# Side-chain changes in a minibinder for threonylcarbamoyl-AMP synthase

The target was threonylcarbamoyl-AMP synthase from Vibrionales, an enzyme that makes the precursor of a conserved transfer RNA modification.

Target sequence: MANVEQCVEALRRGEVIAYPTEGVFGVGCDPDDSSAIEALLAVKDRQKAKGLILIAASLEQLNGYIDMSQLPDSVKEQVKASWPGPVTWVMPKGEKVTSWVSGQFDTVAVRVSDHPDVQALCQAFGKPITSTSANLAGEPPCMSVADVELHLAERVKTVFDGKTGNRDKPTEIRDALTGNILRQG

The site consisted largely of strands and loops, with both nonpolar and charged side chains. Facing it was a 69-residue binder with three helices.

Starting binder: LDGFTQDEVKDLLKEALRLANKDPKEFLYTLAAVFVSADDEVLAAFKKEAEELLKIFDKIAKQEREAAQ

In silico complex, binder last:
């Protein structure tokens, strides 16, 4: 089990960490480090083409990763009102986003989480972290440190010592082009 | 499960197909959301539909990039 400083050191070394989110544990790495993302994809056996979510502590941390200039003003207000919170937005990607994050798409899925451990990690790291559920293919997501240590210990060495949030529902997913809800939270 | 369920993917892929000729940009965003948030096992249940939609995606995304230049 690791604290914030140990997780941030792992992220800076280009390593994959496991950490709690609103409902499940996620795995993530430095979004700007292609070798780290390659390692994350190998942990998950995930195709690069699918893309990854970015999770952040504030909208300011997403500067350069998203391009909100293309959004209607009403959608910009909806984004700001939803965050921090359990809402993921599919956004036009910014100049910092490579195909390692966006996959085959010209969009990036992003969330500014209100989970205290995500806040602490992203604040200490100083930028967003990539995010996908902490599970092997075909298995349910890990819900605790114990789950991660039991199922992912051979692939992920650094596990944040924390608990998932109290959320029983998946996050809401919205489309920033129109504000449409693709899945209600 | 945190990702899209089979029923959600089924509905979203059907919606994406409807959007392809009516709202090309919305089609691109909808398909991107499905792929980033659906597990491979869920997507595998709709392999033919997903492959067809990715071919349409490649064509539409190219057209949208060219129109923006």
């Amino acid at each position: 089990m690791a604290n914030v400083e140990q997780c941030v050191e792992a992220l800076r070394r280009g390593e994959v960490i496991a950490y709690p989110t609103e409902g499940v544990f996620g795995v993530g790495c430095d979004p700007d480090d292609s070798s780290a993302i390659e390692a994350l994809l190998a942990v998950k056996d995930r195709q690069k083409a699918k893309g990854l979510i970015l999770i952040a502590a504030s909208l300011e941390q997403l500067n350069g990763y998203i391009d909100m200039s293309q959004l209607p003003d009403s959608v910009k207000e909806q984004v700001k009102a939803s965050w921090p919170g359990p809402v993921t937005w599919v956004m036009p990607k910014g100049e910092k986003v490579t195909s390692w994050v966006s996959g085959q798409f010209d969009t990036v899925a992003v969330r500014v989480s209100d989970h205290p451990d995500v806040q602490a990690l992203c604040q200490a790291f100083g930028k967003p972290i990539t995010s996908t559920s902490a599970n092997l293919a075909g298995e349910p997501p890990c819900m605790s440190v114990a789950d991660v240590e039991l199922h992912l210990a051979e692939r992920v060495k650094t596990v944040f010592d924390g608990k998932t949030g109290n959320r029983d529902k998946p996050t809401e997913i919205r489309d920033a082009l129109t504000g449409n809800i693709l899945r209600q939270g | 499960l945190d990702g899209f369920t089979q029923d959600e993917v089924k509905d979203l892929l059907k919606e994406a197909l409807r959007l392809a000729n009516k709202d090309p940009k919305e089609f691109l965003y909808t398909l991107a959301a499905v792929f980033v948030s659906a597990d491979d096992e869920v997507l595998a249940a709709f392999k033919k539909e997903a492959e067809e939609l990715l071919k349409i995606f490649d064509k539409i995304a190219k057209q949208e990039r060219e129109a923006a230049q």

Binding was never measured; all structures and outcomes here were computed.

In the starting model, the binder's N-terminal loop lay along target R183. Its second helix placed Y29 near target V90 and P92, and A32 and F35 against target F105. From the third helix, D40 and R65 formed salt bridges with target K50 and D106, respectively. Each trial mutated the parent sequence, meaning the best binder found up to that point, and was compared with it.

## Trial 1: F35W and F57W

The F35W/F57W variant showed essentially unchanged predicted binding. Both phenylalanines, on the binder's second and third helices, had rested against target F105, and both tryptophans kept that contact. W35 also lay against target K50 and hydrogen-bonded to it through the backbone, while W57 reached target Q104. Elsewhere, binder L54 gained contact with F105 and binder E41 lost contact with target G138. The larger rings apparently fitted without offering a net advantage, and the parent sequence was kept.

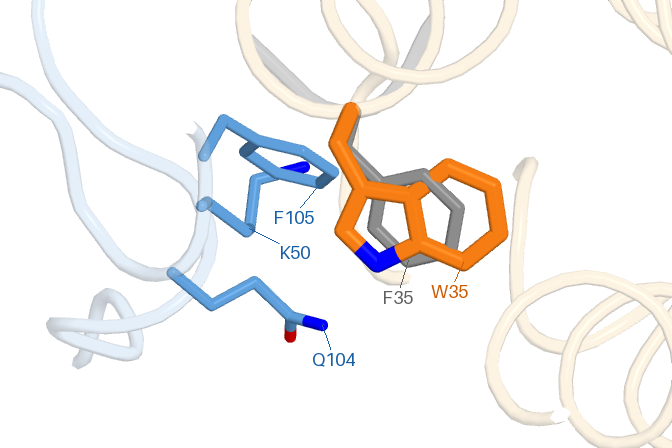
F35W near target K50, Q104 and F105, with the old side chain in gray, the new one in orange and target residues in blue. Throughout, dashed lines are the polar contacts of just the one model drawn; the discussion ignores those that don't recur across predictions.

## Trial 2: F35Y

Once F35Y was in the sequence, predicted affinity was far lower. Where F35 had met target F105, the tyrosine variant could not be placed reliably on the target at all. Size alone was an unlikely cause, since tryptophan had been tolerated in the preceding pair. The hydroxyl may have been forced into a space with no hydrogen-bonding partner. The mutation was discarded.

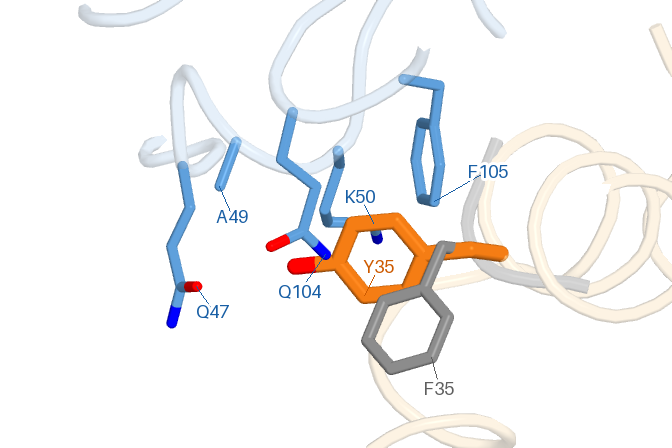
F35Y with target Q47, A49, K50, Q104 and F105.

## Trial 3: A38P

With A38P engineered into the binder, the target was predicted to find it a much looser partner. A38, in the loop after the second helix, had made a backbone hydrogen bond to target K50; the variant had no dependable bound arrangement. Proline lacks an amide hydrogen and restricts backbone angles, either of which could have disrupted this turn. Alanine was retained.

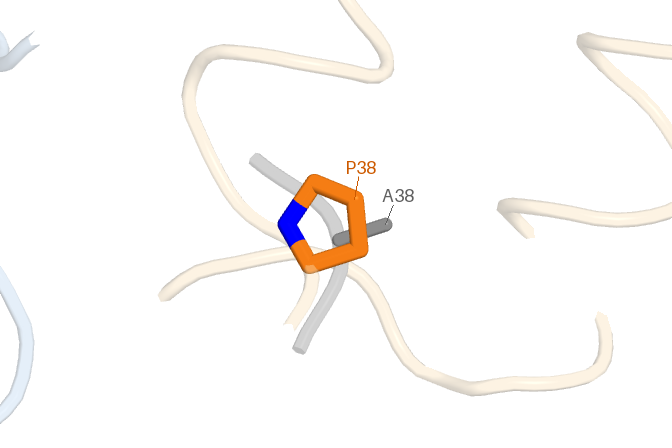
A38P, with no target residue close enough to be drawn.

## Trial 4: L31F

For L31F, the model expected binding to fall sharply. L31, on the second helix, had only grazed target F105, and with phenylalanine the binder's position became uncertain. So slight a contact did not explain the loss, although a rigid ring might have disturbed the packing of the binder's own helices. The parent sequence stood.

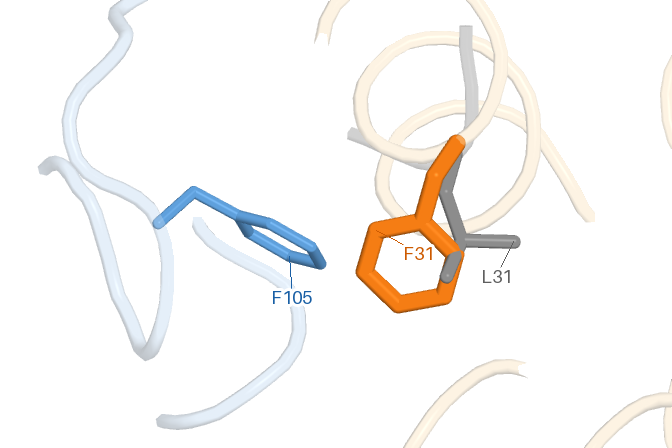
L31F beside target F105, with the variant superimposed on the parent's pose.

## Trial 5: E26L and L31I

The E26L/L31I variant was predicted to be better able to bind the target. On the second helix, E26 had hydrogen-bonded to target N180 but also sat close to the like charge of target D175. L26 gave up that bond and instead lay against D175 and target T178. I31, like the leucine before it, only brushed target F105. Binder V36 and E41 lost contact with target A109 and G138, respectively.

Relief of charge repulsion was a plausible source of the gain, but neither mutation was tested alone. Both were carried forward in the new parent sequence.

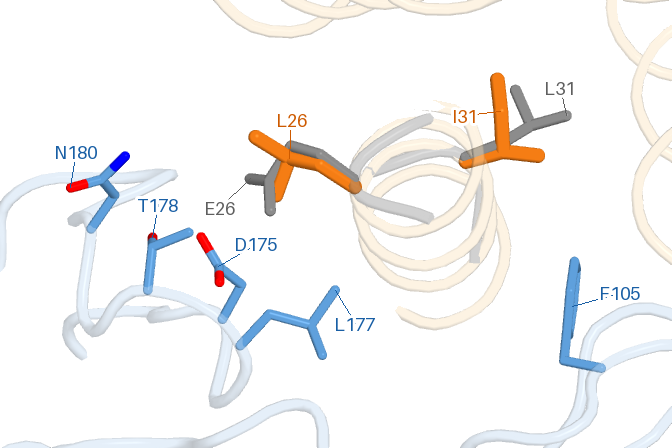
E26L and L31I with target F105, D175, L177, T178 and N180.

## Trial 6: F4E and L12Y

The F4E/L12Y variant showed much poorer binding in the prediction. F4, in the N-terminal loop, had lain against target I173 and R183, whereas E4 held no consistent contact, despite the opposite charge on the arginine. On the first helix, L12 had just reached target L182; Y12 met target D175, N180, I181 and L182, but with the binder in a different pose.

A wider footprint for one residue therefore did not mean a better interface. Loss of the nonpolar F4 ring, crowding by tyrosine, or both could have shifted the binder. Neither mutation was kept.

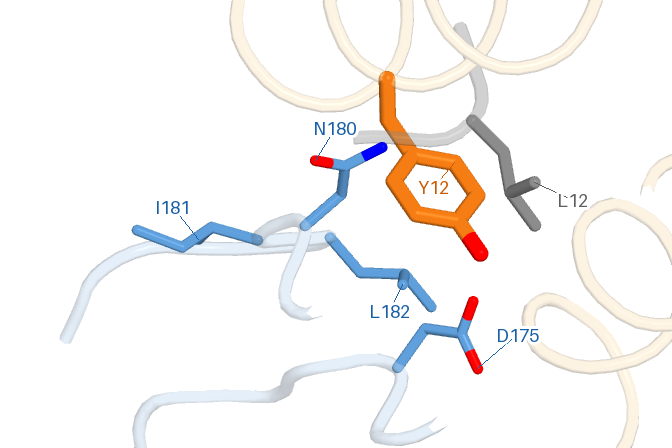
L12Y with target D175, N180, I181 and L182, with the parent binder superimposed on the variant's pose.

## Trial 7: Y29F

With Y29F in the sequence, affinity was expected to be lower. Y29 had projected from the second helix among target V90, M91, P92, T107, D175 and L177. Phenylalanine preserved these contacts except the one with D175. Because the two side chains differ only by a hydroxyl, that group probably helped to fit the polar edge of this largely nonpolar patch. Tyrosine stayed.

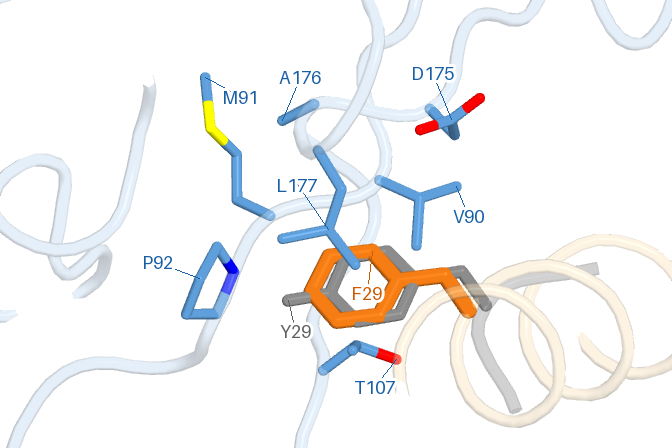
Y29F among target V90, M91, P92, T107, D175, A176 and L177.

## Trial 8: V42I

When V42I was introduced, the modelled target found the binder about as tight a partner as before. Neither valine nor isoleucine at this third-helix position made lasting contact with the target, so the extra carbon presumably had little to act on. The mutation was not adopted.

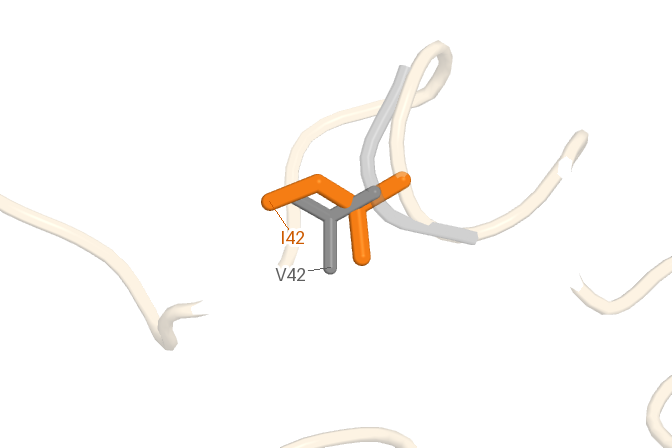
V42I, with no target residue near enough to be shown.

## Trial 9: S37L

For S37L, the model expected binding to rise. S37, at the end of the second helix, had scarcely reached target I53 and I173. Leucine settled against both isoleucines, suggesting that it filled a hydrophobic space that the small, polar serine had left open.

Neighbouring contacts also shifted. Binder L26 reached target L177, V36 met target F105, and F35 gained a backbone hydrogen bond to target K50, while Y29 and V36 lost target M91 and G51, respectively. S37L joined E26L and L31I in the parent sequence.

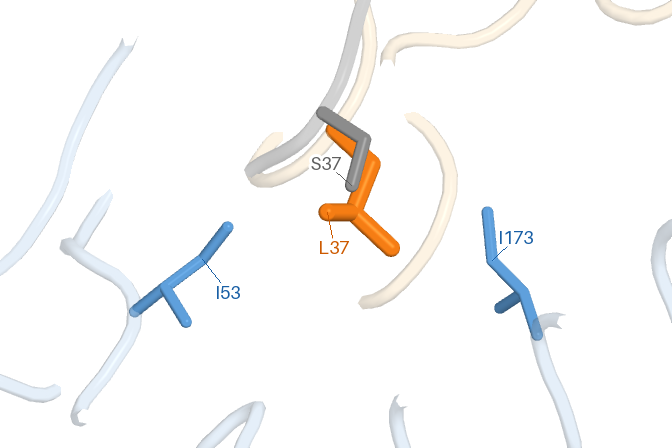
S37L beside target I53 and I173.

## Trial 10: A32L

The A32L variant was predicted to be far less able to bind the target. The methyl group of A32 had sat against target F105, and leucine left the complex without a well-defined arrangement. The second helix probably approached the target too closely here to admit a longer side chain. The mutation was rejected.

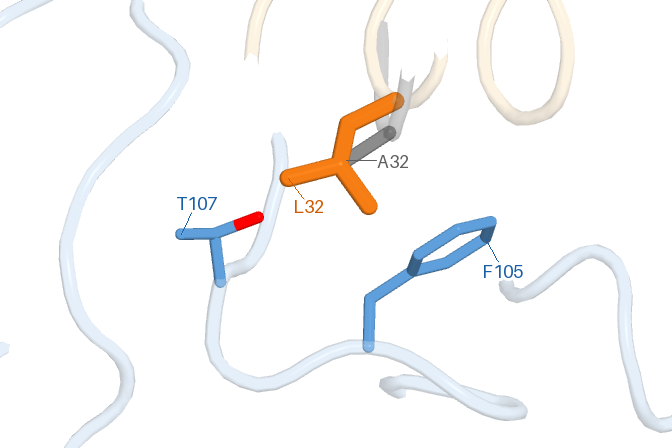
A32L with target F105 and T107.

## Trial 11: K25T

The K25T variant showed poorer computed binding. K25, early in the second helix, had made only glancing contact with target L177. Threonine touched it more fully, while the backbone hydrogen bond from binder F35 to target K50 disappeared. These changes did not clearly account for the decline; threonine's lower helix propensity or the loss of a positive charge might have contributed. Lysine was kept.

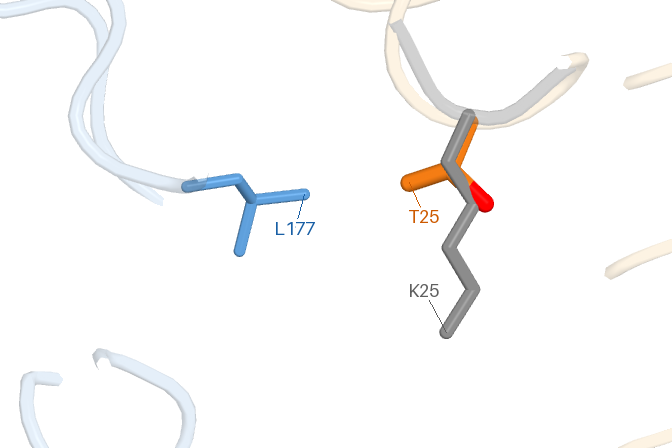
K25T beside target L177.

## Trial 12: G3S

Once G3S was in the sequence, predicted affinity was about the same. Serine preserved the backbone hydrogen bond that G3, in the N-terminal loop, had made to target R183, as suits an interaction that needs no side chain. Hydrogen bonds from binder D2 to the backbone of target T171, and from the binder F35 backbone to target K50, were lost without evident cost. The parent sequence remained in place.

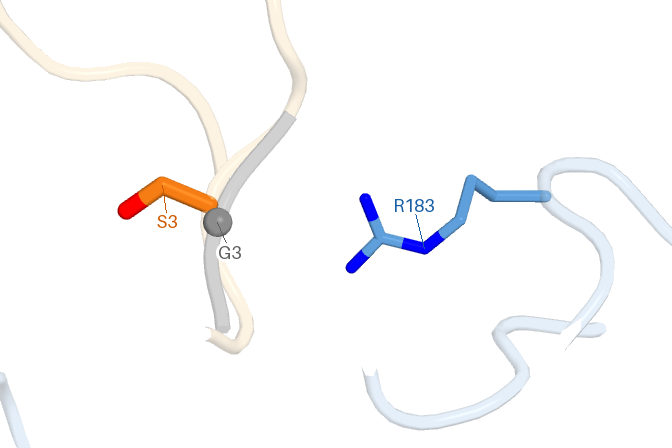
G3S beside target R183.

## Trial 13: A32I and F57V

With A32I and F57V built in, the target was expected to find the binder a far looser partner. Both original residues had bordered target F105, and the variant yielded no trustworthy placement. Isoleucine probably crowded position 32, as leucine seemed to have done, but valine also removed an aromatic neighbour of F105. The effects could not be separated, and both mutations were dropped.

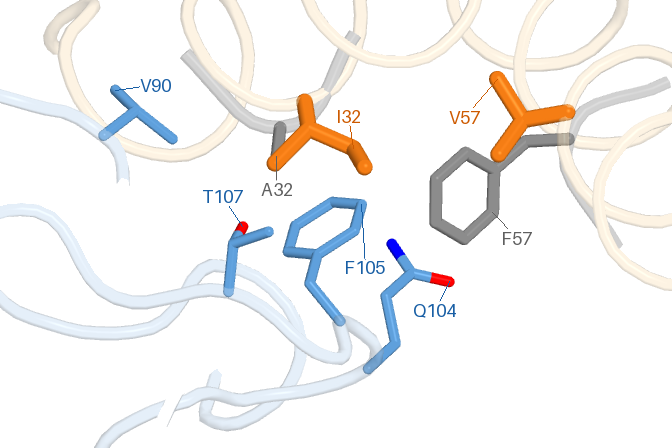
A32I and F57V with target V90, Q104, F105 and T107.

## Trial 14: G3W and A33G

For G3W with A33G, the model expected binding to fall steeply. W3 kept the backbone hydrogen bond to target R183. On the second helix, A33 had lightly touched target V90 and L182, whereas G33 brushed only V90. Binder D2 lost its hold on target T171 and binder L12 left L182, although binder D40 gained contact with target K50.

Tryptophan may have displaced the N-terminal loop, and glycine may have destabilized the helix; neither was examined separately. The pair was set aside.

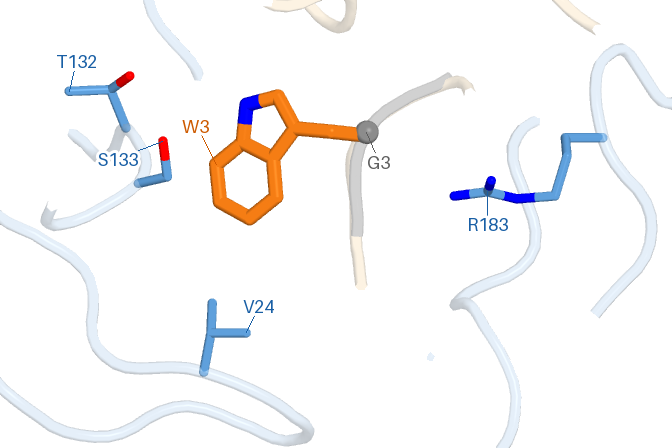
G3W with target V24, T132, S133 and R183.

## Trial 15: L1Q and L54E

The L1Q/L54E variant was predicted to be about as able to bind the target as its parent. At the N-terminus, glutamine lay against target P141 as leucine had. On the third helix, L54 had only skimmed target Q104, and E54 hydrogen-bonded to it. These positions seemed to accept polar residues, but the new bond brought no net gain, and the parent sequence was retained.

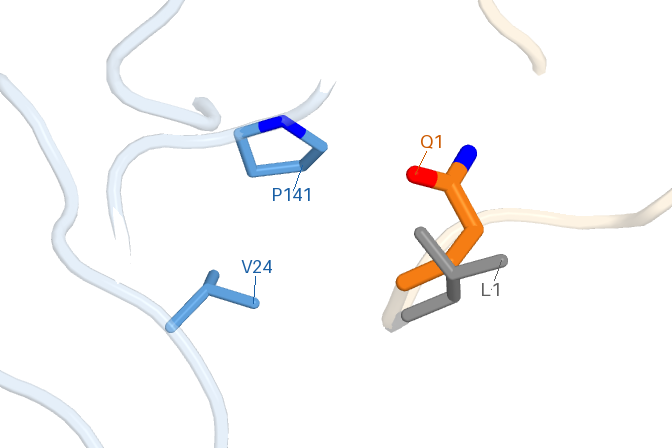
L1Q with target V24 and P141.

## The resulting design

The best design carried E26L, L31I and S37L. It was predicted to bind better than the starting binder, and its interface was modelled with confidence.

Final binder: LDGFTQDEVKDLLKEALRLANKDPKLFLYTIAAVFVLADDEVLAAFKKEAEELLKIFDKIAKQEREAAQ

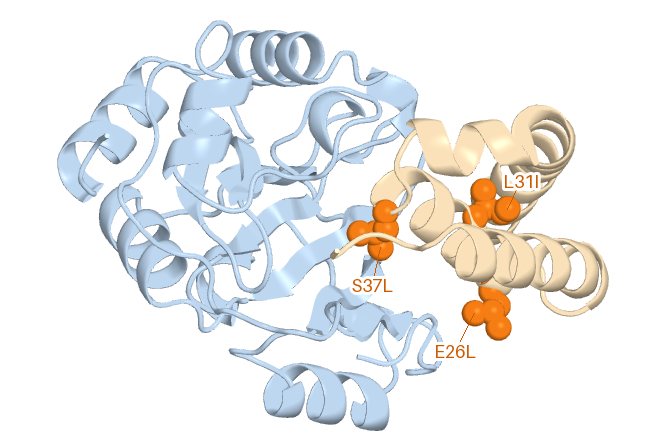
The final complex, with the target in pale blue, the binder in pale orange and side chains that differ from the start as orange spheres.

## What the target wants from a binder

The predictions favored a closely fitted second helix. Its useful features were tyrosine at 29, spanning the patch from target V90 and P92 to D175, and leucine at 37, against target I53 and I173. Leucine at 26, paired with isoleucine at 31, was preferred to having glutamate beside target D175. Around target F105, the favored arrangement was a small alanine at 32 with phenylalanines at 35 and 57, where a pair of tryptophans was also tolerated.

The modelled interface further rested on binder F4 against target I173, L182 and R183, and on backbone hydrogen bonds from binder D2 and G3 to R183 and from binder F35 and A38 to target K50. Salt bridges, not tested by mutation, linked binder D2, E8, D40 and R65 to target R111, R183, K50 and D106, respectively.

The predictions argued against bulk at 32, phenylalanine at 29 or 31, tyrosine at 35, proline at 38 and threonine at 25, as well as the pairs F4E/L12Y and G3W/A33G. They favored filling open hydrophobic space and, probably, removing like-charge neighbours, while leaving close-fitting positions small.